Reshaping an antibody against an Ig-like domain

The surface this binder covered was a stretch of beta strands and neighboring loops, with a mix of aromatic, polar and charged side chains, on an Ig-like domain-containing protein from otophysan fish. The binder was an antibody Fv with a heavy chain (HC) and a light chain (LC). Every structure and binding outcome here came from computation, not measurement.

The target sequence: MKHLLRNLLSFTAVIICSGEESVEQPVRDVTRSEGTSVTLECTYETSSTQPNLFWYIQRSHDFPKYILRRNKYSAGDNGTEFHERMSSAVQSTSVPLSIQKLSVRDSAVYYCALSS

The starting binder: VH: DVQLQESGPSLVKPSQTLSLTCSVTGDDISHLQWSWIRKFPGNRLEYMGYVLFGRFKHYNPSLKSRISITRDTSKNQYYLDLNSVTTEDTATYYCANLELGYWGQGTLVTVSA VL: DIVLTQSPATLSVTPGNSVSLSCRASQSVSGGLHWYQQKSHESPRLLIKFASSRASGIPSRFSGSGSGTDFTLSINSVETEDFGMYFCQQMYGQNMTFGGGTKLEIK

Predicted structure:
């Protein structure tokens, strides 16, 4: 146990919904061991028939950077912070982000955003 | 789909503030990263700064004391203000979303007495 | 800041021949290196993203390679519409930078 008290990785998901004002309410801190996986949840509500859902990552002392965009009807786009250990797909009311084989560089604040 | 269009004066006097508008259609500026880039005579490109999620701002350190990037989400526009201009600020100014490769047409601004 | 050095500054080529353009970074940018084409009086056009991935709609005669600090844009069988300026750009650091450009011109 004591030599297993190494890198616990913290993740914070912040939901930015469609609208004129962004509401920053951290969903919850999530902690995982290095080398494991995590799924960050993002739920959304929209009247749009073709919503675009975005994920961004903000590391300590850095600005948020683009990971990916997904929608229901196309493959979407991958950004500068996307890597093959990540996956995300739009579901009826959510767009979870899954990250496999976690490393220290994955420990960050994550933003989920909606564009109509 | 996504279109960006710069507007503003083509001539500005030294020591004044250069103010430009980028009008965006096809997407909401409250999302993604919206940048200003300029190209000097001689084809040198310089990143100036961006706004992300309509709120987070980053400025090129070489411009930090003179630059301001703001937005009006109700008009879906974002703005560049560059204070205390000199003739070295003569350039073509672009608004852009570099993440997805969208650029405006560019607007030439000449700083001259 | 990460300095990007492009060479050569000017490259003269007869259409149909192939060329390679170089971009060297002052420190590793990992794979975060992009290539743009800019023709006279036009906006920059994204050609290659992440060193080697062609952007949508870009002909297969354009290809990119390299990693870390040394990157190459290759144009096989140059066509007349390919003449113009080519820039590399890095987004690895927060302060994005561009290379000085290579002018591709007709021989």
């Amino acid at each position: 146990m004591k030599h297993l008290l190494r890198n616990l990785l913290s993740f914070t998901a912040v939901i930015i919904c469609s609208g004129e004002e962004s509401v920053e309410q951290p969903v919850r801190d999530v902690t995982r061991s290095e080398g494991t996986s995590v799924t960050l949840e993002c739920t959304y509500e929209t009247s749009s028939t073709q919503p675009n859902l975005f994920w961004y990552i903000q590391r300590s002392h850095d600005f948020p950077k683009y990971i990916l965009r997904r929608n229901k009807y196309s493959a979407g786009d991958n950004g500068t912070e996307f890597h093959e250990r990540m996956s995300s797909a739009v579901q009826s009311t959510s767009v979870p982000l899954s990250i496999q084989k976690l490393s220290v560089r994955d420990s960050a604040v994550y933003y989920c955003a909606l564009s109509s | 789909d996504v279109q960006l269009q710069e507007s503003g004066p083509s001539l500005v006097k030294p020591s004044q503030t250069l103010s430009l508008t980028c009008s965006v259609t096809g997407d909401d500026i409250s999302h993604l990263q919206w940048s200003w880039i300029r190209k000097f005579p001689g084809n040198r490109l310089e990143y100036m700064g961006y706004v992300l999620f309509g709120r987070f701002k980053h400025y090129n350190p070489s411009l930090k004391s003179r630059i301001s990037i703001t937005r009006d989400t109700s008009k879906n526009q974002y703005y560049l203000d560059l204070n205390s201009v000199t003739t070295e600020d003569t350039a073509t100014y672009y608004c852009a979303n570099l993440e997805l490769g969208y650029w405006g047409q560019g607007t030439l601004v000449t700083v001259s007495a | 800041d990460i300095v990007l050095t492009q060479s050569p500054a000017t490259l003269s080529v007869t259409p149909g021949n192939s060329v390679s353009l170089s971009c060297r970074a002052s420190q590793s940018v990992s794979g975060g290196l992009h290539w743009y084409q800019q023709k006279s009086h036009e906006s920059p056009r994204l050609l290659i993203k992440f060193a080697s991935s062609r952007a949508s709609g870009i002909p297969s005669r354009f290809s990119g390679s390299g990693s870390g600090t040394d990157f190459t844009l290759s144009i096989n069988s140059v066509e007349t519409e390919d003449f113009g300026m080519y820039f590399c750009q890095q987004m690895y650091g927060q302060n994005m930078t561009f290379g000085g450009g290579t002018k591709l011109e007709i021989k």

Numbering ran sequentially along each chain, without an antibody scheme. Each round made replacements in the best design so far, the incumbent. The starting binder had no reliably predicted position on the target.

Round 1 suggested that if the binder took on HC F53P, its engagement would likely be impaired. Proline removed an aromatic ring from CDR-H2 and restricted its backbone, but neither version docked convincingly enough for contacts to explain the loss.

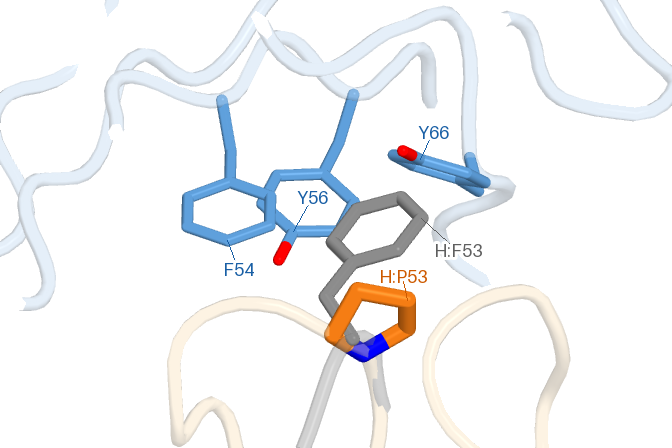
HC F53P near target Phe54, Tyr56 and Tyr66, with the old binder overlaid on the new pose, the old side chain gray, the new one orange and target residues blue. Only one of the repeated predictions is pictured each time, with dashes for its possible hydrogen bonds; the text counts only contacts that most of the models share.

Carrying HC F53Y and LC Q94W in round 2, the binder was predicted to attach less firmly. These added a hydroxyl to CDR-H2 and a bulky ring to CDR-L3. With the placement still uncertain, the cause was unclear.

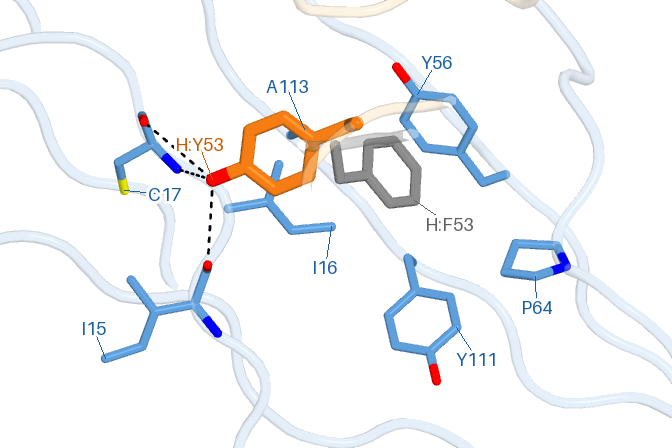
HC F53Y near target Ile16, Tyr56, Pro64 and Tyr111.

In round 3, modeling suggested that HC F56I with LC Q94E loosened binding. The pair traded a ring for a branched side chain and added a negative charge, again without trustworthy contacts to interpret.

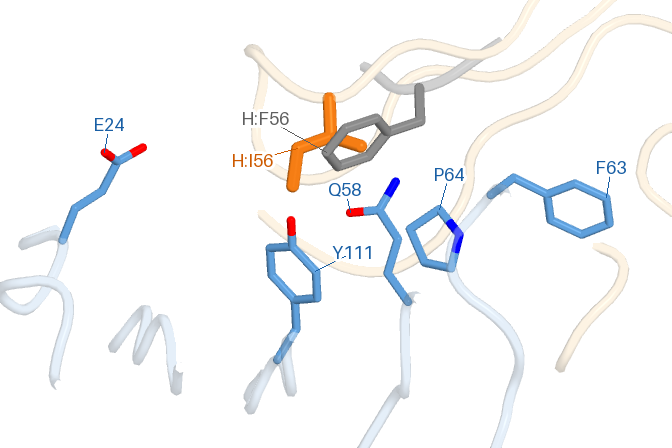
HC F56I near target Gln58, Phe63, Pro64 and Tyr111.

Round 4 tried HC S30T, giving a binder likely on par with the incumbent. The extra methyl group in CDR-H1 left the docking unresolved, and the starting design stayed.

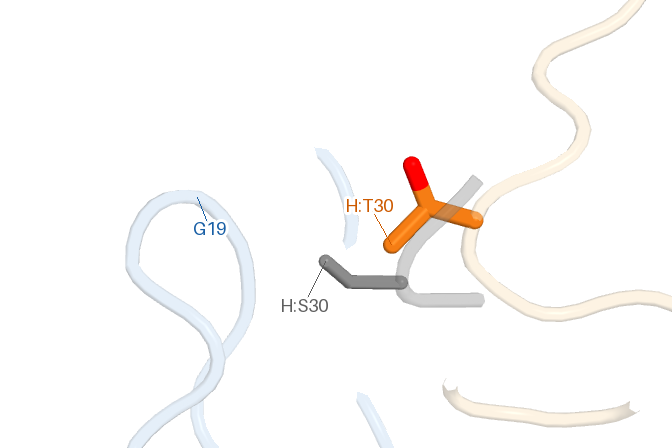
HC S30T near target Gly19.

If the binder took on HC Y50F and LC Q94T, round 5 predicted, its engagement would be enhanced. A credible pose emerged, with HC Phe50 resting against target Phe63 and LC Thr94 grazing target Phe63 and Lys65. Shedding a hydroxyl or shortening the glutamine may have eased the fit around that ring, though their effects could not be separated. Both replacements were kept.

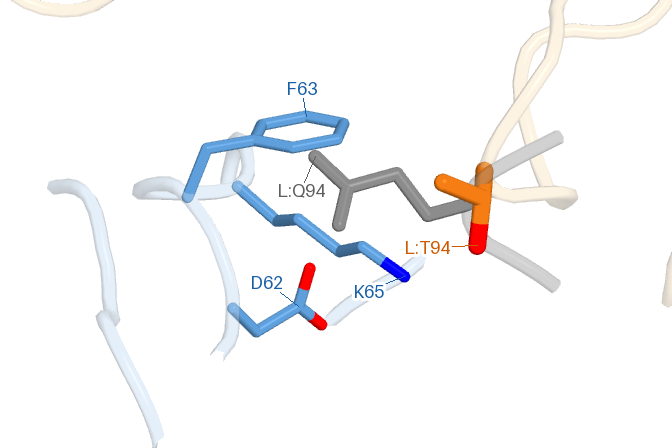
LC Q94T near target Asp62, Phe63 and Lys65.

With HC D27K, F53L and R55F in round 6, the binder was expected to attach far less firmly. In the incumbent, HC Asp27 hydrogen-bonded to target Ser115, HC Phe53 nestled among target Ile16, Tyr56, Pro64 and Tyr111, and HC Arg55 brushed that last tyrosine. The variant had no dependable pose. Losing the well-surrounded ring was one plausible cause, but the charge changes could also have mattered.

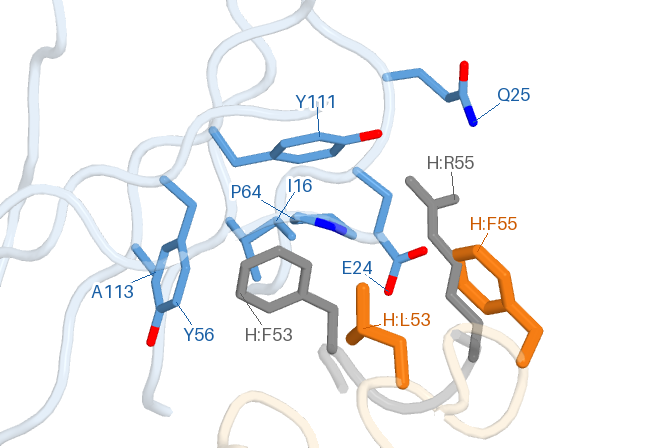
HC F53L and R55F, overlaid on the earlier design's pose, near target Ile16, Tyr56, Pro64 and Tyr111.

The modeled complex in round 7 suggested that HC D27S with H31I tightened binding. HC Ser27 gave up the aspartate's hydrogen bond to target Ser115. Where HC His31 had lain against target Cys17 and Ser18, isoleucine reached Ser18 and Ser115. Nearby, HC Asp28 gained contact with target Ser18 and a hydrogen bond to the Gly19 backbone. CDR-H1 as a whole may have settled better, and both replacements carried forward.

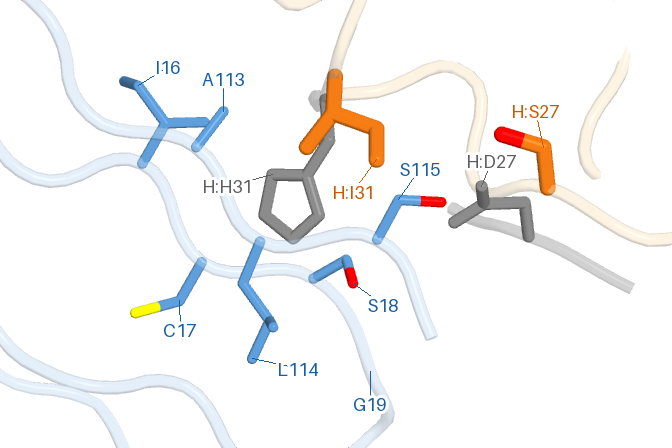
HC H31I and D27S near target Cys17, Ser18, Gly19 and Ser115.

Round 8 combined HC F53I, HC F56S and LC G32D, for a binder likely far looser than the incumbent. Both HC phenylalanines had pressed against target Pro64 and Tyr111, while LC Gly32 had no consistent partner. The variant could no longer be placed reliably. Broad rings probably suited that proline and tyrosine patch, although the added LC charge could not be cleared of blame.

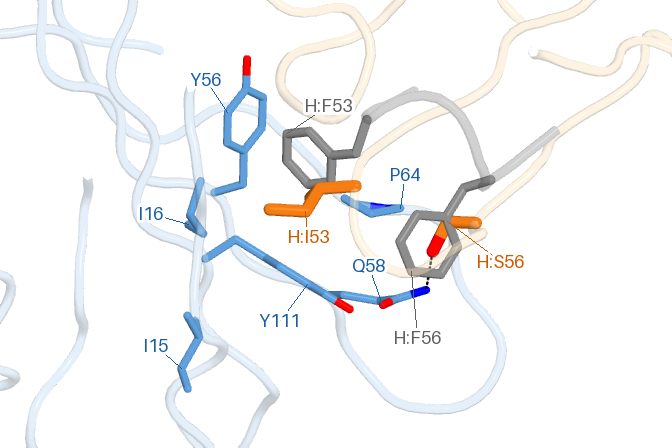
HC F53I and F56S near target Tyr56, Gln58, Pro64 and Tyr111.

If the binder adopted HC D28G and R55L, as in round 9, its engagement would likely be impaired. HC Gly28 lost the aspartate's contacts with target Ser18 and Gly19 and only skimmed Ser115, while HC Leu55 lost the arginine's faint contacts. The pose shifted, bringing HC Ile31 onto target Phe54, Tyr56 and Ala113 but breaking a hydrogen bond from HC Glu99 to target Tyr56. The gains apparently fell short of the losses, and the incumbent stayed.

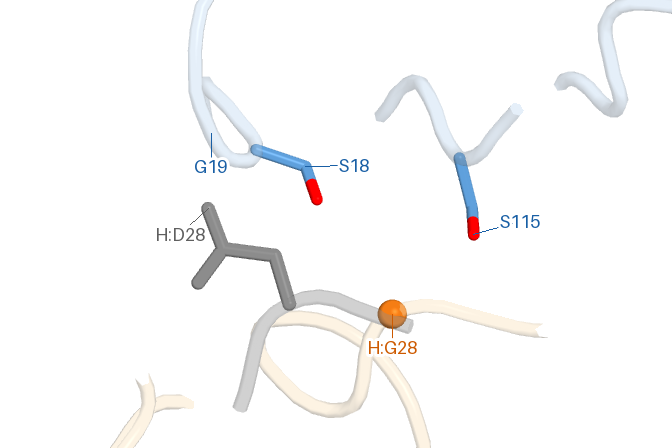
HC D28G near target Ser18, Gly19 and Ser115.

Carrying HC D28S and F50K in round 10, the binder was predicted to hold more firmly. HC Ser28 also lost the bond to target Gly19, so that bond appeared dispensable. HC Lys50 lay against target Phe63 as the phenylalanine had, presumably using its hydrocarbon stem. HC Gln33, Leu52 and Phe56 gathered around the same ring, perhaps outweighing a lost contact between HC Phe53 and target Pro64. This became the incumbent.

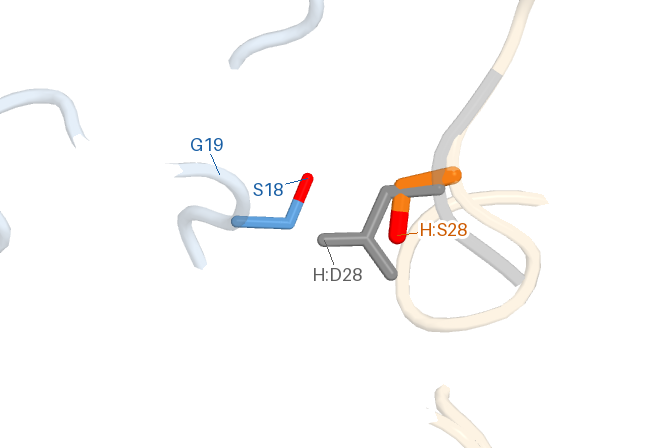
HC D28S near target Ser18 and Gly19.

In round 11, the model suggested that LC M91T greatly loosened binding. Neither side chain at this CDR-L3 position touched the target consistently. Yet HC Gln33 and Phe56 came off target Phe63, and HC Leu52 left target Tyr56, even as HC Phe53 regained target Pro64. The methionine may have supported the binding loops from behind, and it was retained.

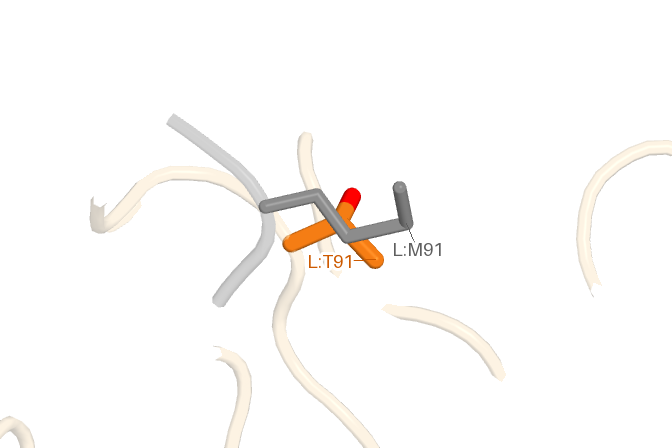
LC M91T, with no target residue close enough to be drawn.

Round 12 made HC I31Q, yielding a binder likely tighter than the incumbent. The isoleucine had leaned on target Ser18 and Ser115, whereas glutamine lay against Leu114 and hydrogen-bonded to its backbone, which a hydrocarbon side chain could not do. HC Ser27 also bonded to target Ser115, HC Leu32 touched that serine, and HC Leu100 reached target Phe54. These gains seemed to outweigh HC Gln33 slipping from target Phe63, and the replacement was kept.

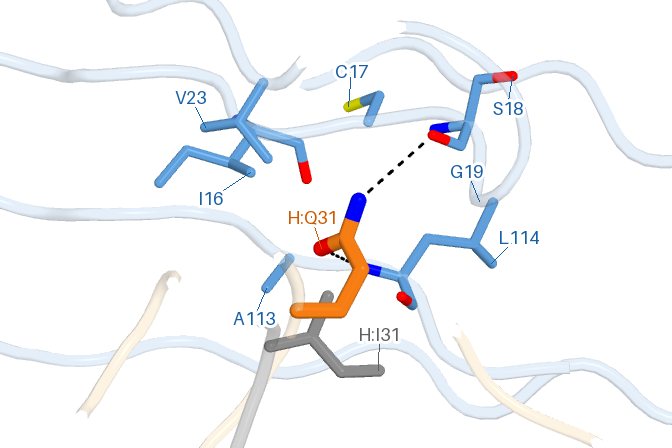
HC I31Q near target Ser18, Ala113 and Leu114.

If the binder took on HC Q31I and G54F, round 13 predicted, its engagement would suffer. HC Gly54 had made no stable contact, and the new ring reached target Val14, Ile16, Glu21 and Tyr111, with a backbone hydrogen bond to Glu21. However, HC Ile31 sat against target Ala113 and Ser115 without the bond to Leu114, and HC Leu32 left target Ser115. The added packing apparently did not compensate, and the pair was dropped.

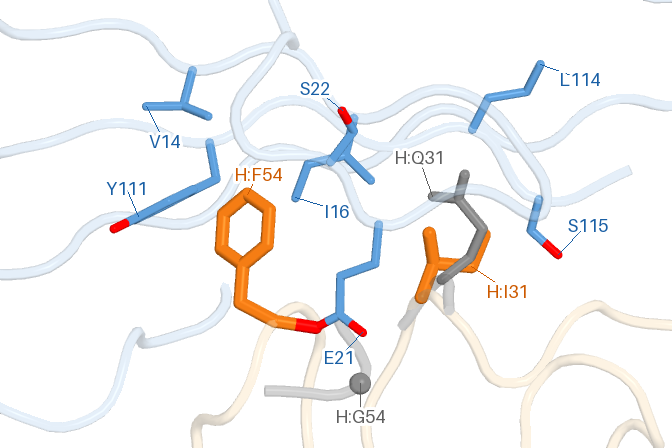
HC Q31I and G54F near target Ile16, Glu21, Tyr111, Leu114 and Ser115.

Carrying HC Q31I, Q33I and G54F in round 14, the binder was expected to attach more firmly. Only Q33I distinguished this from the previous variant, so it made the difference in this setting. HC Gln33 had merely brushed target Tyr56 and Phe63, while isoleucine packed against both, probably a better match for their nonpolar faces.

The pose also shifted. HC Ile31 met target Phe54, Ala113, Leu114 and Ser115, and its backbone hydrogen-bonded to Tyr56. HC Phe54 rested on target Tyr111, HC Leu100 reached target Tyr66, and LC Thr94 bonded to target Asp62, although HC Ser27 and Leu32 released target Ser115. All three replacements carried forward.

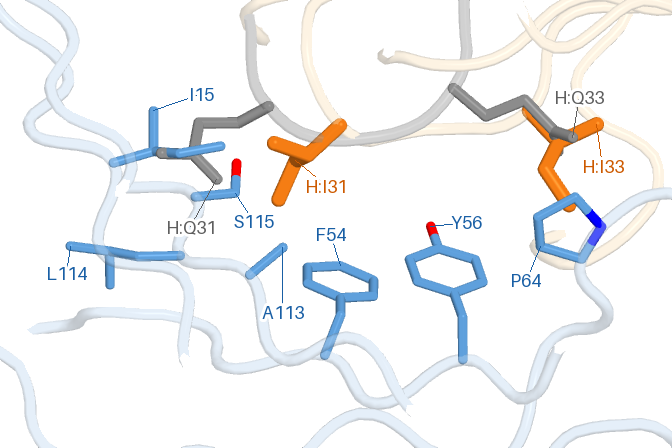
HC Q31I and Q33I near target Phe54, Tyr56, Ala113, Leu114 and Ser115.

The modeled complex in round 15 suggested that HC L32I with K50M loosened binding sharply. The new side chains kept their predecessors' partners, target Phe54 and Phe63 respectively. But HC Ile31 lost its backbone bond to target Tyr56, and HC Ile33 and Leu52 left target Phe63. New LC contacts with target Phe63 and Lys65 did not appear to make up for this. Either replacement could have displaced its neighbors, and neither was kept.

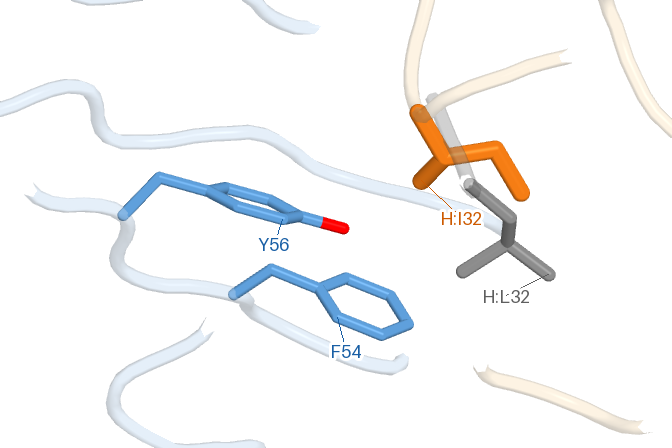
HC L32I near target Phe54 and Tyr56.

Round 16 paired HC S28P with LC Y92R, for a binder likely level with the incumbent. HC Pro28 grazed target Ser18 and Ser115, where serine had made no lasting contact. LC Arg92 preserved the tyrosine's hydrogen bond to target Lys65, which used the binder's backbone, but brought a positive charge near target Arg105. HC Ile31 also left target Leu114. These effects may have been small or offsetting, and the incumbent stayed.

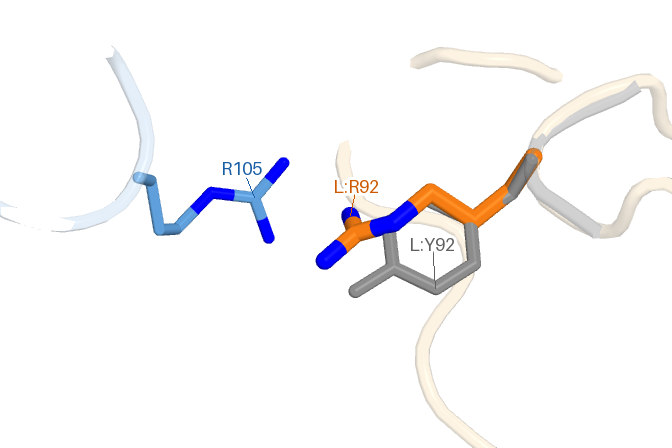
LC Y92R near target Arg105.

The best design overall came from round 14 and was predicted to bind far better than the start, with a confidently modeled interface. It carried HC D27S, D28S, H31I, Q33I, Y50K and G54F, plus LC Q94T.

Its sequence: VH: DVQLQESGPSLVKPSQTLSLTCSVTGSSISILIWSWIRKFPGNRLEYMGKVLFFRFKHYNPSLKSRISITRDTSKNQYYLDLNSVTTEDTATYYCANLELGYWGQGTLVTVSA VL: DIVLTQSPATLSVTPGNSVSLSCRASQSVSGGLHWYQQKSHESPRLLIKFASSRASGIPSRFSGSGSGTDFTLSINSVETEDFGMYFCQQMYGTNMTFGGGTKLEIK

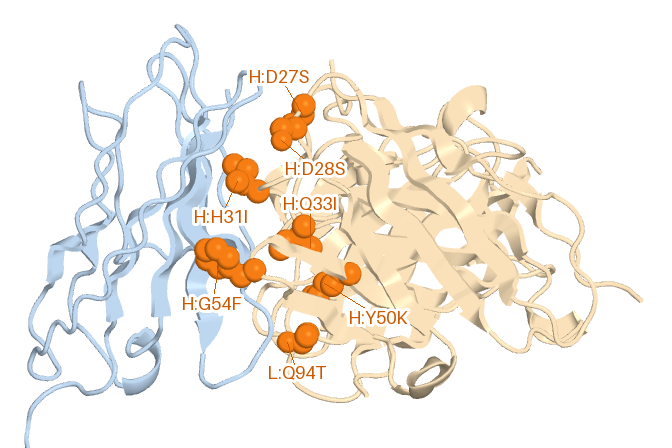
The whole final complex, with the target pale blue, the binder pale orange and side chains that differ from the start shown as orange spheres.

The predictions favored nonpolar cover over the target's Phe54, Tyr56, Phe63, Pro64 and Tyr111. That meant aliphatic side chains at HC 31, 32, 33 and 52, and aromatic rings at HC 53, 54 and 56, with HC Lys50 and His58 also flanking target Phe63. Context mattered: HC Ile31 and Phe54 together beat glutamine and glycine only once HC Ile33 joined them.

Around that center, the favored design placed HC Glu99 and Leu100 against target Tyr66, and LC Phe50 over the target loop from Asn78 to Thr80. Polar contacts included a salt bridge from LC Lys49 to target Asp77, and hydrogen bonds from LC Thr94 to target Asp62 and from the LC Tyr92 backbone to target Lys65.

The predictions argued directly against proline at HC 53 and threonine at LC 91, even though the latter position made no steady contact. They also disfavored every combination that replaced HC Phe53 or Phe56, along with HC D28G plus R55L and HC L32I plus K50M, though no single replacement in those sets could be blamed.